The starting design is a 63-residue minibinder that rests mainly its second and third helices against a RinA family phage transcriptional regulator from Lentilactobacillus.

Target: MKTRTKRIIEEYLREYPETNRYLKERTLQIIYPYKTPDENVGGGKPQYKYDESVVYTAISLKEDKILNTLKHHRDIIDDCLDDCGEDTQMIISELYFKRHQQYTMDGLIANELIHVSRTQAFRLRDKFIQEVAEGLDIYDLSDVV

Starting design: QYFYIEDPEIREAAQAELKVANAAGDDALIDAIIDGLHAYVPDDPEARDRLTDQVMDWLEENQ

In silico complex, binder last:
Amino acid sequence: MKTRTKRIIEEYLREYPETNRYLKERTLQIIYPYKTPDENVGGGKPQYKYDESVVYTAISLKEDKILNTLKHHRDIIDDCLDDCGEDTQMIISELYFKRHQQYTMDGLIANELIHVSRTQAFRLRDKFIQEVAEGLDIYDLSDVV
Amino acid sequence: QYFYIEDPEIREAAQAELKVANAAGDDALIDAIIDGLHAYVPDDPEARDRLTDQVMDWLEENQ
């Protein structure tokens, strides 16, 4: 896997703990679209909320690309977390899911929070990142050959 | 791509040894080589993790 692709997946992992908050915020934007008053001044256009039935709001929620992308990323990362070992879960959680990382990789090993060598720990991390990339259908074109 | 050892003689020697160790599947030797490289990076834990990350990336790209 190319370093660029790895950095993209790492960024998704750093965002993963916030996913449910982002889903809530986006859902409220769809239900209550009047967040910026200047965008709604004038009142000459009907808004979907004024013409709403429960059906129109449900269709907007179902078809929203931001919500669907967030759900897809969460679901793939959840599946990868469920399928990996305890050492991998500890590595991914410490490196990506904490606001304030407490341990480096060497720190995890030295404090016996994971039970692998340093090289093995980085291989477990990279394997997890690769599995997330594959679950999201993100390919390096040079790897297709 | 280089990993962050600026001295080309040290970098090229380490790369040659790492390639042989990696082909043999000798993770203990890879760790020993990385330990030797700690003298050439800042003396802090994050710099040491960055070095290992870069070595692993280089090995993946240079099989």

On the binder's helix 2, D27, I30, D31, I34 and D35 gather around target R118, T119 and R123, joined by N22 from helix 1. Helix 3 runs from target T104, across F122, to the target's N-terminus. Every structure and outcome here comes from computation, and none has been measured. Each step makes one or more replacements in the template, meaning the best design so far.

## Step 1: D53S

Would you expect D53S to destabilise the complex? No, predicted stability stays about the same, and the template is kept. On helix 3, D53 forms salt bridges with target K6, R7 and R125, but also sits near the acidic E10 and D126. Serine still touches target F122 and hydrogen-bonds to R125, while binder D57 and E60 pick up bridges to R125 and K6, respectively. The losses and gains may simply cancel.

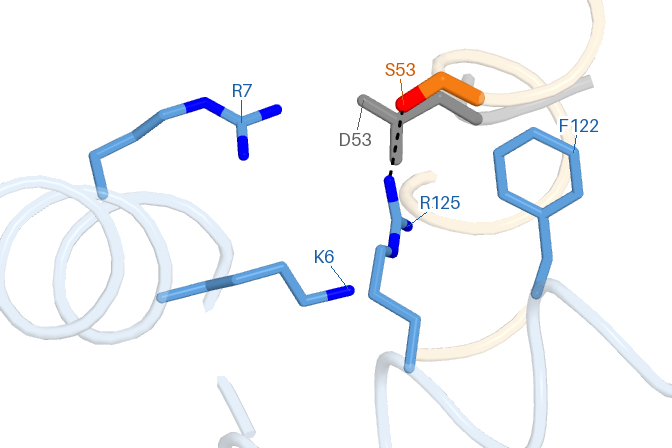
D53S beside target K6, R7, F122 and R125, with the old side chain gray, the new one orange and target residues blue. Dashes in these pictures mark polar contacts in a single prediction; only those that persist from model to model count as bonds in the text.

## Step 2: D27R, M56V, E60A

Would a variant with D27R, M56V and E60A be preferred over the template? No, the template is predicted to bind far better, and the variant has no reliable placement. In the template, D27 pairs with target R123, M56 lies against T119, F122 and R123, and E60 bonds to the M1 backbone. An arginine facing R123 could be repelled, but the three effects cannot be separated.

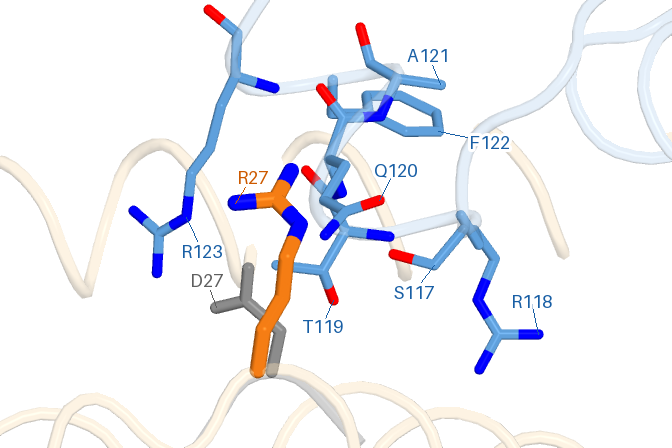
D27R laid onto the template's pose, beside target S117 through R123.

## Step 3: N22D, D27Q, I34Y

Do N22D, D27Q and I34Y leave binding increased, decreased or unchanged? Greatly decreased, by prediction, with no dependable bound structure. Binder N22 and D27 both engage target R123 in the template, and I34 rests on R118. Moving a charge and enlarging a packing residue might disturb both sites, though no single replacement can be blamed.

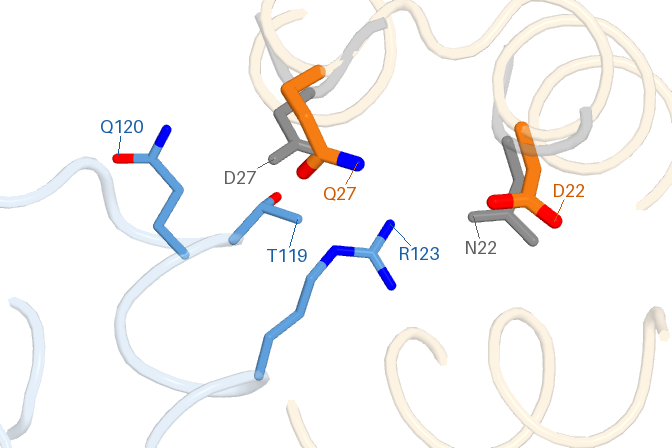
D27Q and N22D superimposed on the template's pose, near target T119, Q120 and R123.

## Step 4: M56R

Is M56R likely to destabilise the complex? Yes, severely: the prediction no longer settles on a binding arrangement. The methionine on helix 3 covers target T119, F122 and R123. Arginine is also long, but it brings a positive charge to an aromatic ring and another arginine, probably a poor exchange for nonpolar packing.

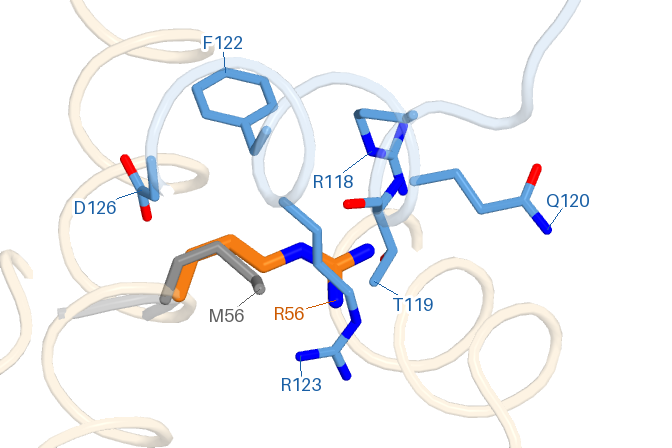
M56R laid onto the template's pose, among target T119, F122, R123 and D126.

## Step 5: D27I, I34E, D53K

Would D27I, I34E and D53K together engage the target better? No, computed binding is far worse, and the binder's position becomes uncertain. The replacements remove the acid paired with target R123, put a charge where I34 meets R118, and place lysine near the basic K6, R7 and R125. That charge reversal looks unfavourable, but it is not tested alone.

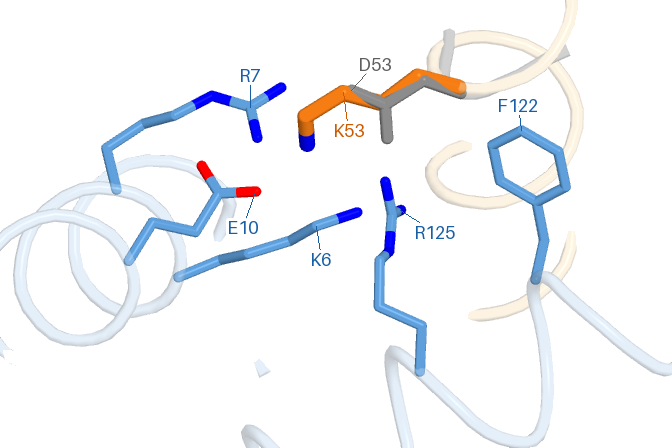
D53K overlaid on the template's pose, with target K6, R7, E10, F122 and R125.

## Step 6: D31S

Does D31S raise binding, lower it or leave it alone? It sharply lowers predicted binding, leaving no trustworthy pose. On helix 2, D31 makes a salt bridge with target R118 and hydrogen-bonds to both the side chain and backbone of T119. Serine, shorter and neutral, presumably cannot sustain that network. Notice that the same exchange is tolerated at binder position 53.

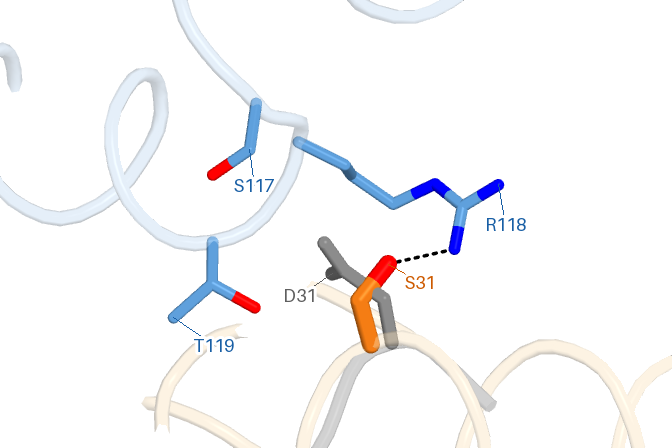
D31S next to target S117, R118 and T119.

## Step 7: H38F

Should we expect H38F to destabilise the complex? No, the complex is likely stabilised, and this variant becomes the template. The histidine on helix 2 only grazes target R118, whereas phenylalanine lies against it, plausibly because a nonpolar aromatic ring suits arginine's long chain and flat cationic end. Nearby, binder D31 trades its R118 contacts for a hydrogen bond to S117, and binder R48 pairs with target D106 while nearing the like-charged R118.

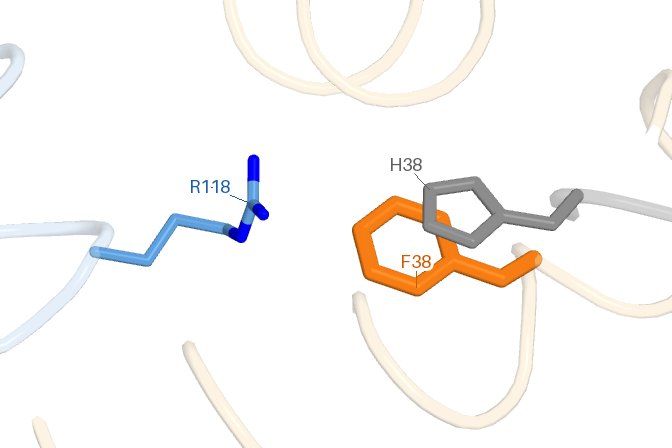
H38F beside target R118.

## Step 8: E60D

Would the E60D variant be preferred? No, the template is expected to bind better. Glutamate on helix 3 reaches the backbone of target M1, while the shorter aspartate loses that hydrogen bond and sits near the acidic D126. Lost reach and repulsion seem to outweigh the links gained from binder D35 to target R118 and from binder E61 to the T3 backbone.

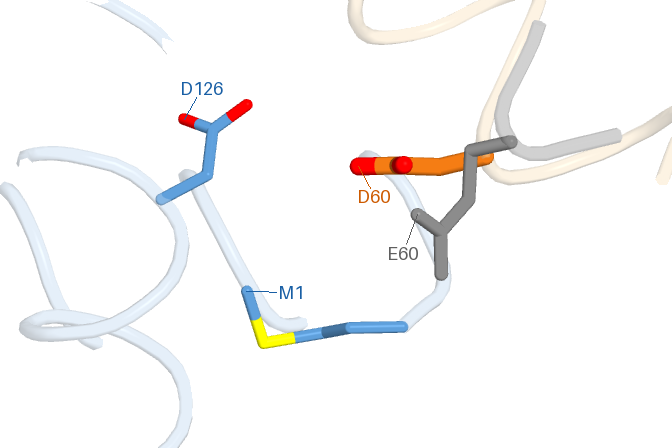
E60D with target M1 and D126.

## Step 9: D31Q

Is binding increased, decreased or unchanged by D31Q? It shows a large predicted decrease. Glutamine keeps the hydrogen bond to target S117 but loses those to T119 and its backbone. Taken with the serine result, this suggests that polarity is not enough, and that aspartate's particular length and charge matter.

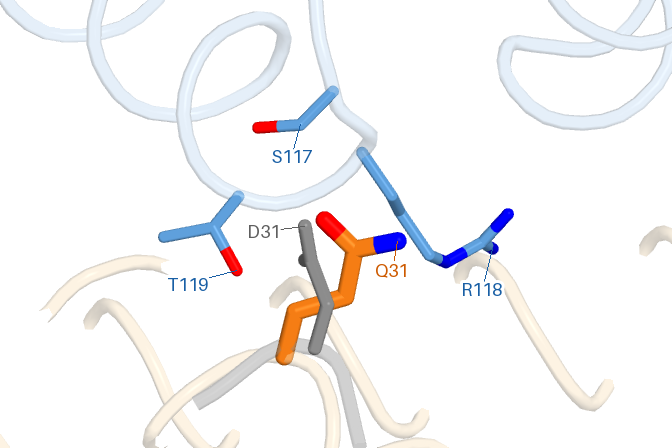
D31Q alongside target S117, R118 and T119.

## Step 10: E46W, D49Q, E60R

Would you expect E46W, D49Q and E60R, all on helix 3, to destabilise the complex? No, it is likely stabilised, and all three enter the template. Where E46 hardly reaches target T104, tryptophan spreads over the loop at Q101, Y103 and T104. Q49 keeps the bond to the target's M105 backbone and removes a negative charge near D106, though it gives up other contacts, including a bridge to R118.

R60 retains the bond to the target's M1 backbone, adds one to T3 and pairs with D126, despite lying near K6. Binder D31 and D35 also bridge to target R118 again. Broader packing and better charge matching may both help, but the credit belongs to the group.

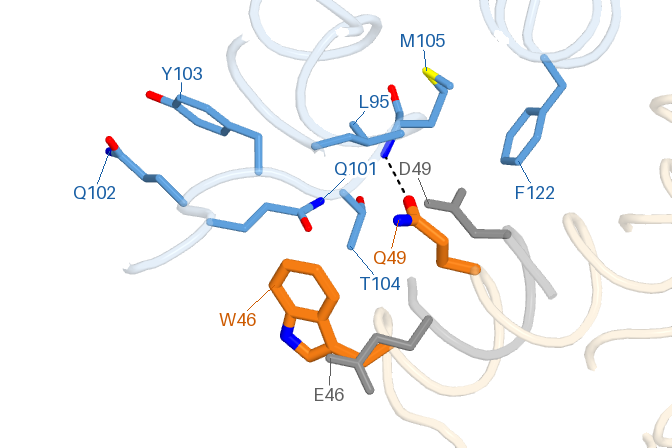
D49Q and E46W against target L95, Q101 through M105, and F122.

## Step 11: N22A

Would N22A engage the target better than the template does? No, the template has the better predicted binding. Asparagine reaches from helix 1 to hydrogen-bond with target R123, while alanine makes no lasting contact. This outlying bond apparently earns its place.

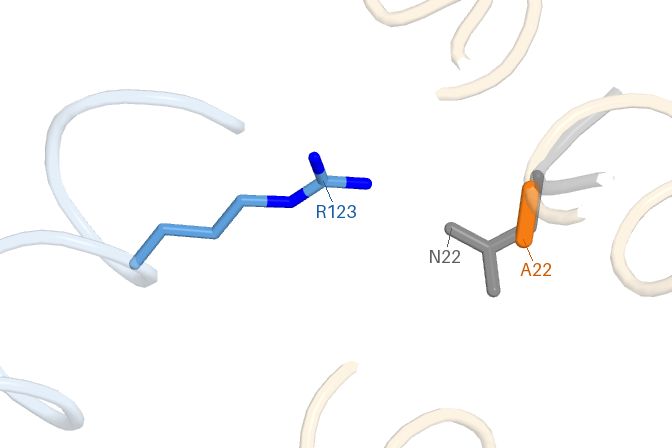
N22A opposite target R123.

## Step 12: M56V

Does M56V on its own increase binding, decrease it or make no difference? Modelled binding decreases. Methionine spans target T119, F122 and R123, but valine reaches only F122. It has the nonpolar character, yet seems too small to cover this patch.

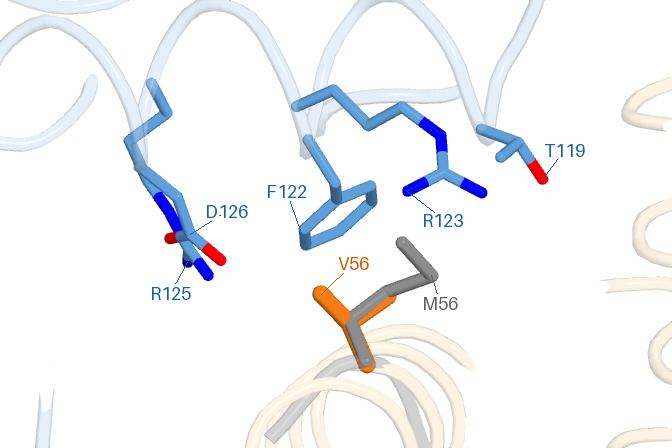
M56V near target T119, F122, R123, R125 and D126.

## Step 13: D31I

Might D31I destabilise the complex? Yes, the predicted loss is large, and no clear docking emerges. Isoleucine's side chain can supply neither the salt bridge to target R118 nor the hydrogen bonds to T119. Nonpolar bulk appears to be no substitute for the carboxylate.

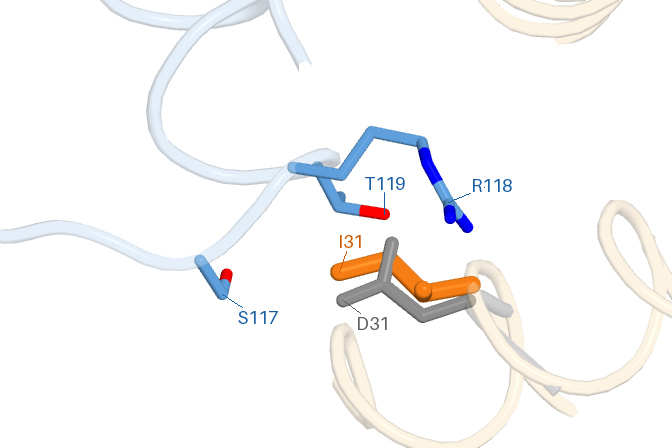
D31I laid onto the template's pose, by target S117, R118 and T119.

## Step 14: D57Y

Would you choose D57Y over the template for engaging the target? No, the template is computed to bind better. Tyrosine on helix 3 leans on target K2 and bonds to the backbones of M1 and T3, but aspartate's salt bridge to K6 disappears. Binder R60 and E61 also lose hydrogen bonds to T3. The new contacts seem worth less than those they displace.

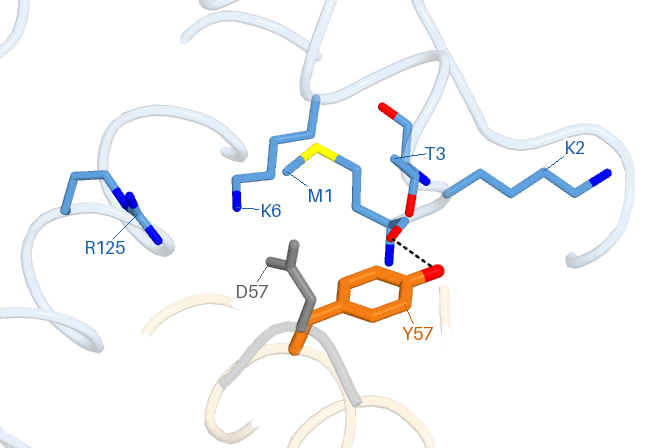
D57Y with target M1, K2, T3, K6 and R125.

## Step 15: M56F

How would you classify binding after M56F: increased, decreased or unchanged? Increased, by prediction, so F56 joins the template. Phenylalanine keeps methionine's contacts with target T119 and F122 but lets go of R123. Binder D57 now settles against target T3 and K6, while R60 loses its bond to T3. A large, rigid ring may fit beside F122 better than a flexible chain does.

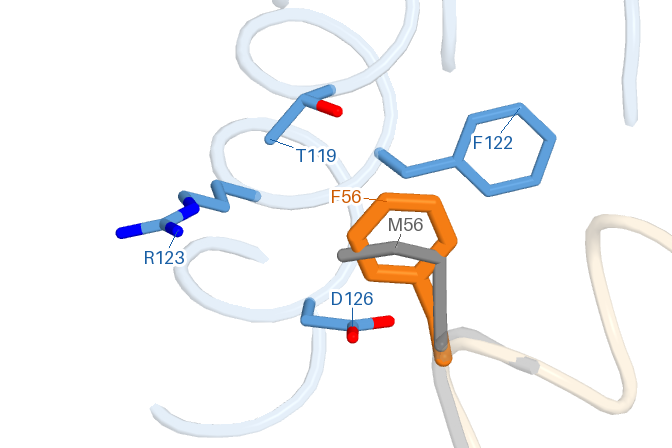
M56F among target T119, F122, R123 and D126.

## Step 16: Q49I, D53G, R60Y

Would Q49I, D53G and R60Y destabilise the complex? Yes, heavily in the prediction, which cannot place the binder with confidence. In the template, Q49 bonds to the target's M105 backbone, D53 pairs with K6 and R125, and R60 pairs with D126. The new side chains cannot reproduce these links, and glycine may also loosen helix 3. Their separate shares are unknown.

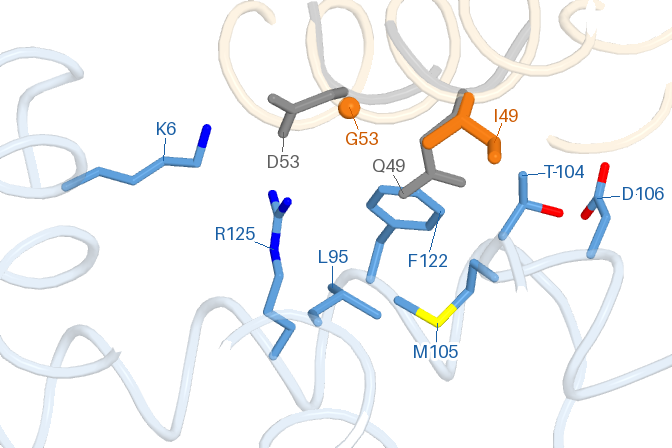
Q49I and D53G overlaid on the template's pose, near target K6, T104, M105, F122 and R125.

## Step 17: I34W

Would the I34W variant be favoured over the template? No, the template is predicted to bind far better. Isoleucine on helix 2 rests on target R118, whereas tryptophan only brushes R118 and T119. Binder D31 also loses its packing and salt bridge with R118, suggesting that the big ring disturbs the local fit.

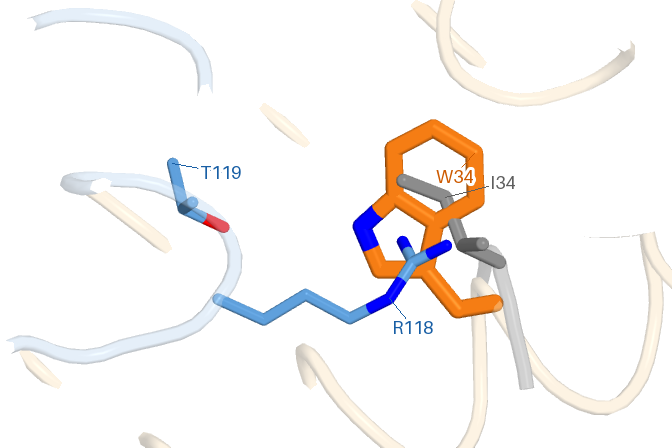
I34W beside target R118 and T119.

## Step 18: I34V

Does I34V leave binding increased, decreased or unchanged? Essentially unchanged, as modelled, so the template keeps I34. Valine sits against target R118 as isoleucine does, and a compact, branched side chain seems sufficient.

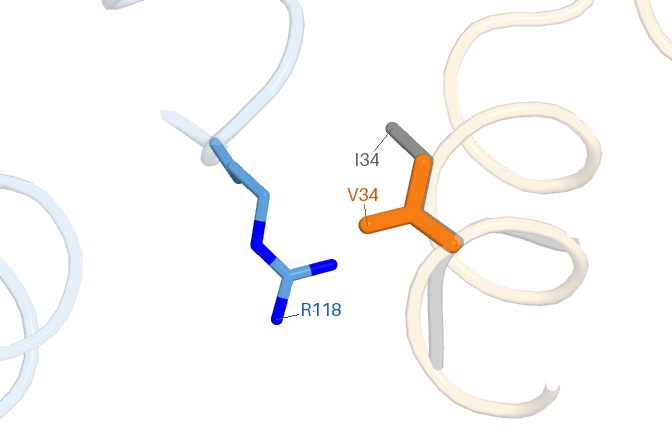
I34V next to target R118.

## What the target wants

The best design carries H38F, E46W, D49Q, M56F and E60R. It is predicted to bind far better than the starting design, and its interface is modelled with confidence.

Final design: QYFYIEDPEIREAAQAELKVANAAGDDALIDAIIDGLFAYVPDDPWARQRLTDQVFDWLRENQ

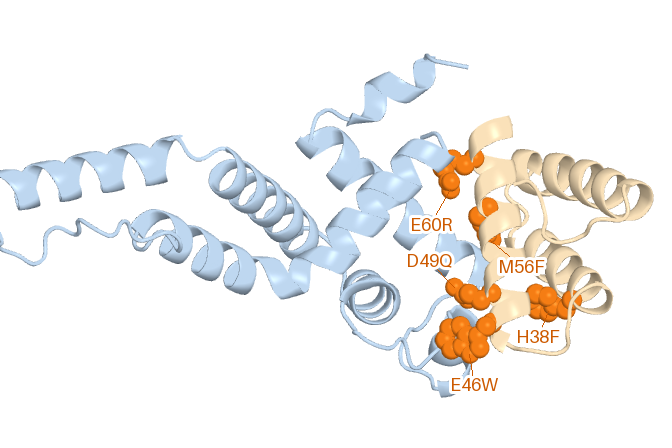
The whole final complex, with the target pale blue, the binder pale orange and side chains that differ from the start as orange spheres.

Around target R118 and T119, the predictions favour aspartate at binder position 31, where serine, glutamine and isoleucine all cost heavily. They pair it with a compact nonpolar residue at 34 and phenylalanine at 38, and prefer keeping binder N22 as a hydrogen-bond partner for target R123.

On helix 3, they favour a large nonpolar side chain at 56 against target T119 and F122, with phenylalanine the best of those tried. Binder W46, Q49 and R60 are favoured as a set, offering a broad ring to the target loop around Y103, a neutral hydrogen bond to the M105 backbone and a positive charge to D126. Aspartate is preferred to tyrosine at 57, facing target K6, while position 53 tolerates serine, at least in the starting design.

The predictions argue against tryptophan at 34, arginine or valine at 56, and a short acid at 60. Aromatic rings appear to help where they add packing, and to hurt where they displace the salt bridges to target R118 or K6 without enough in return.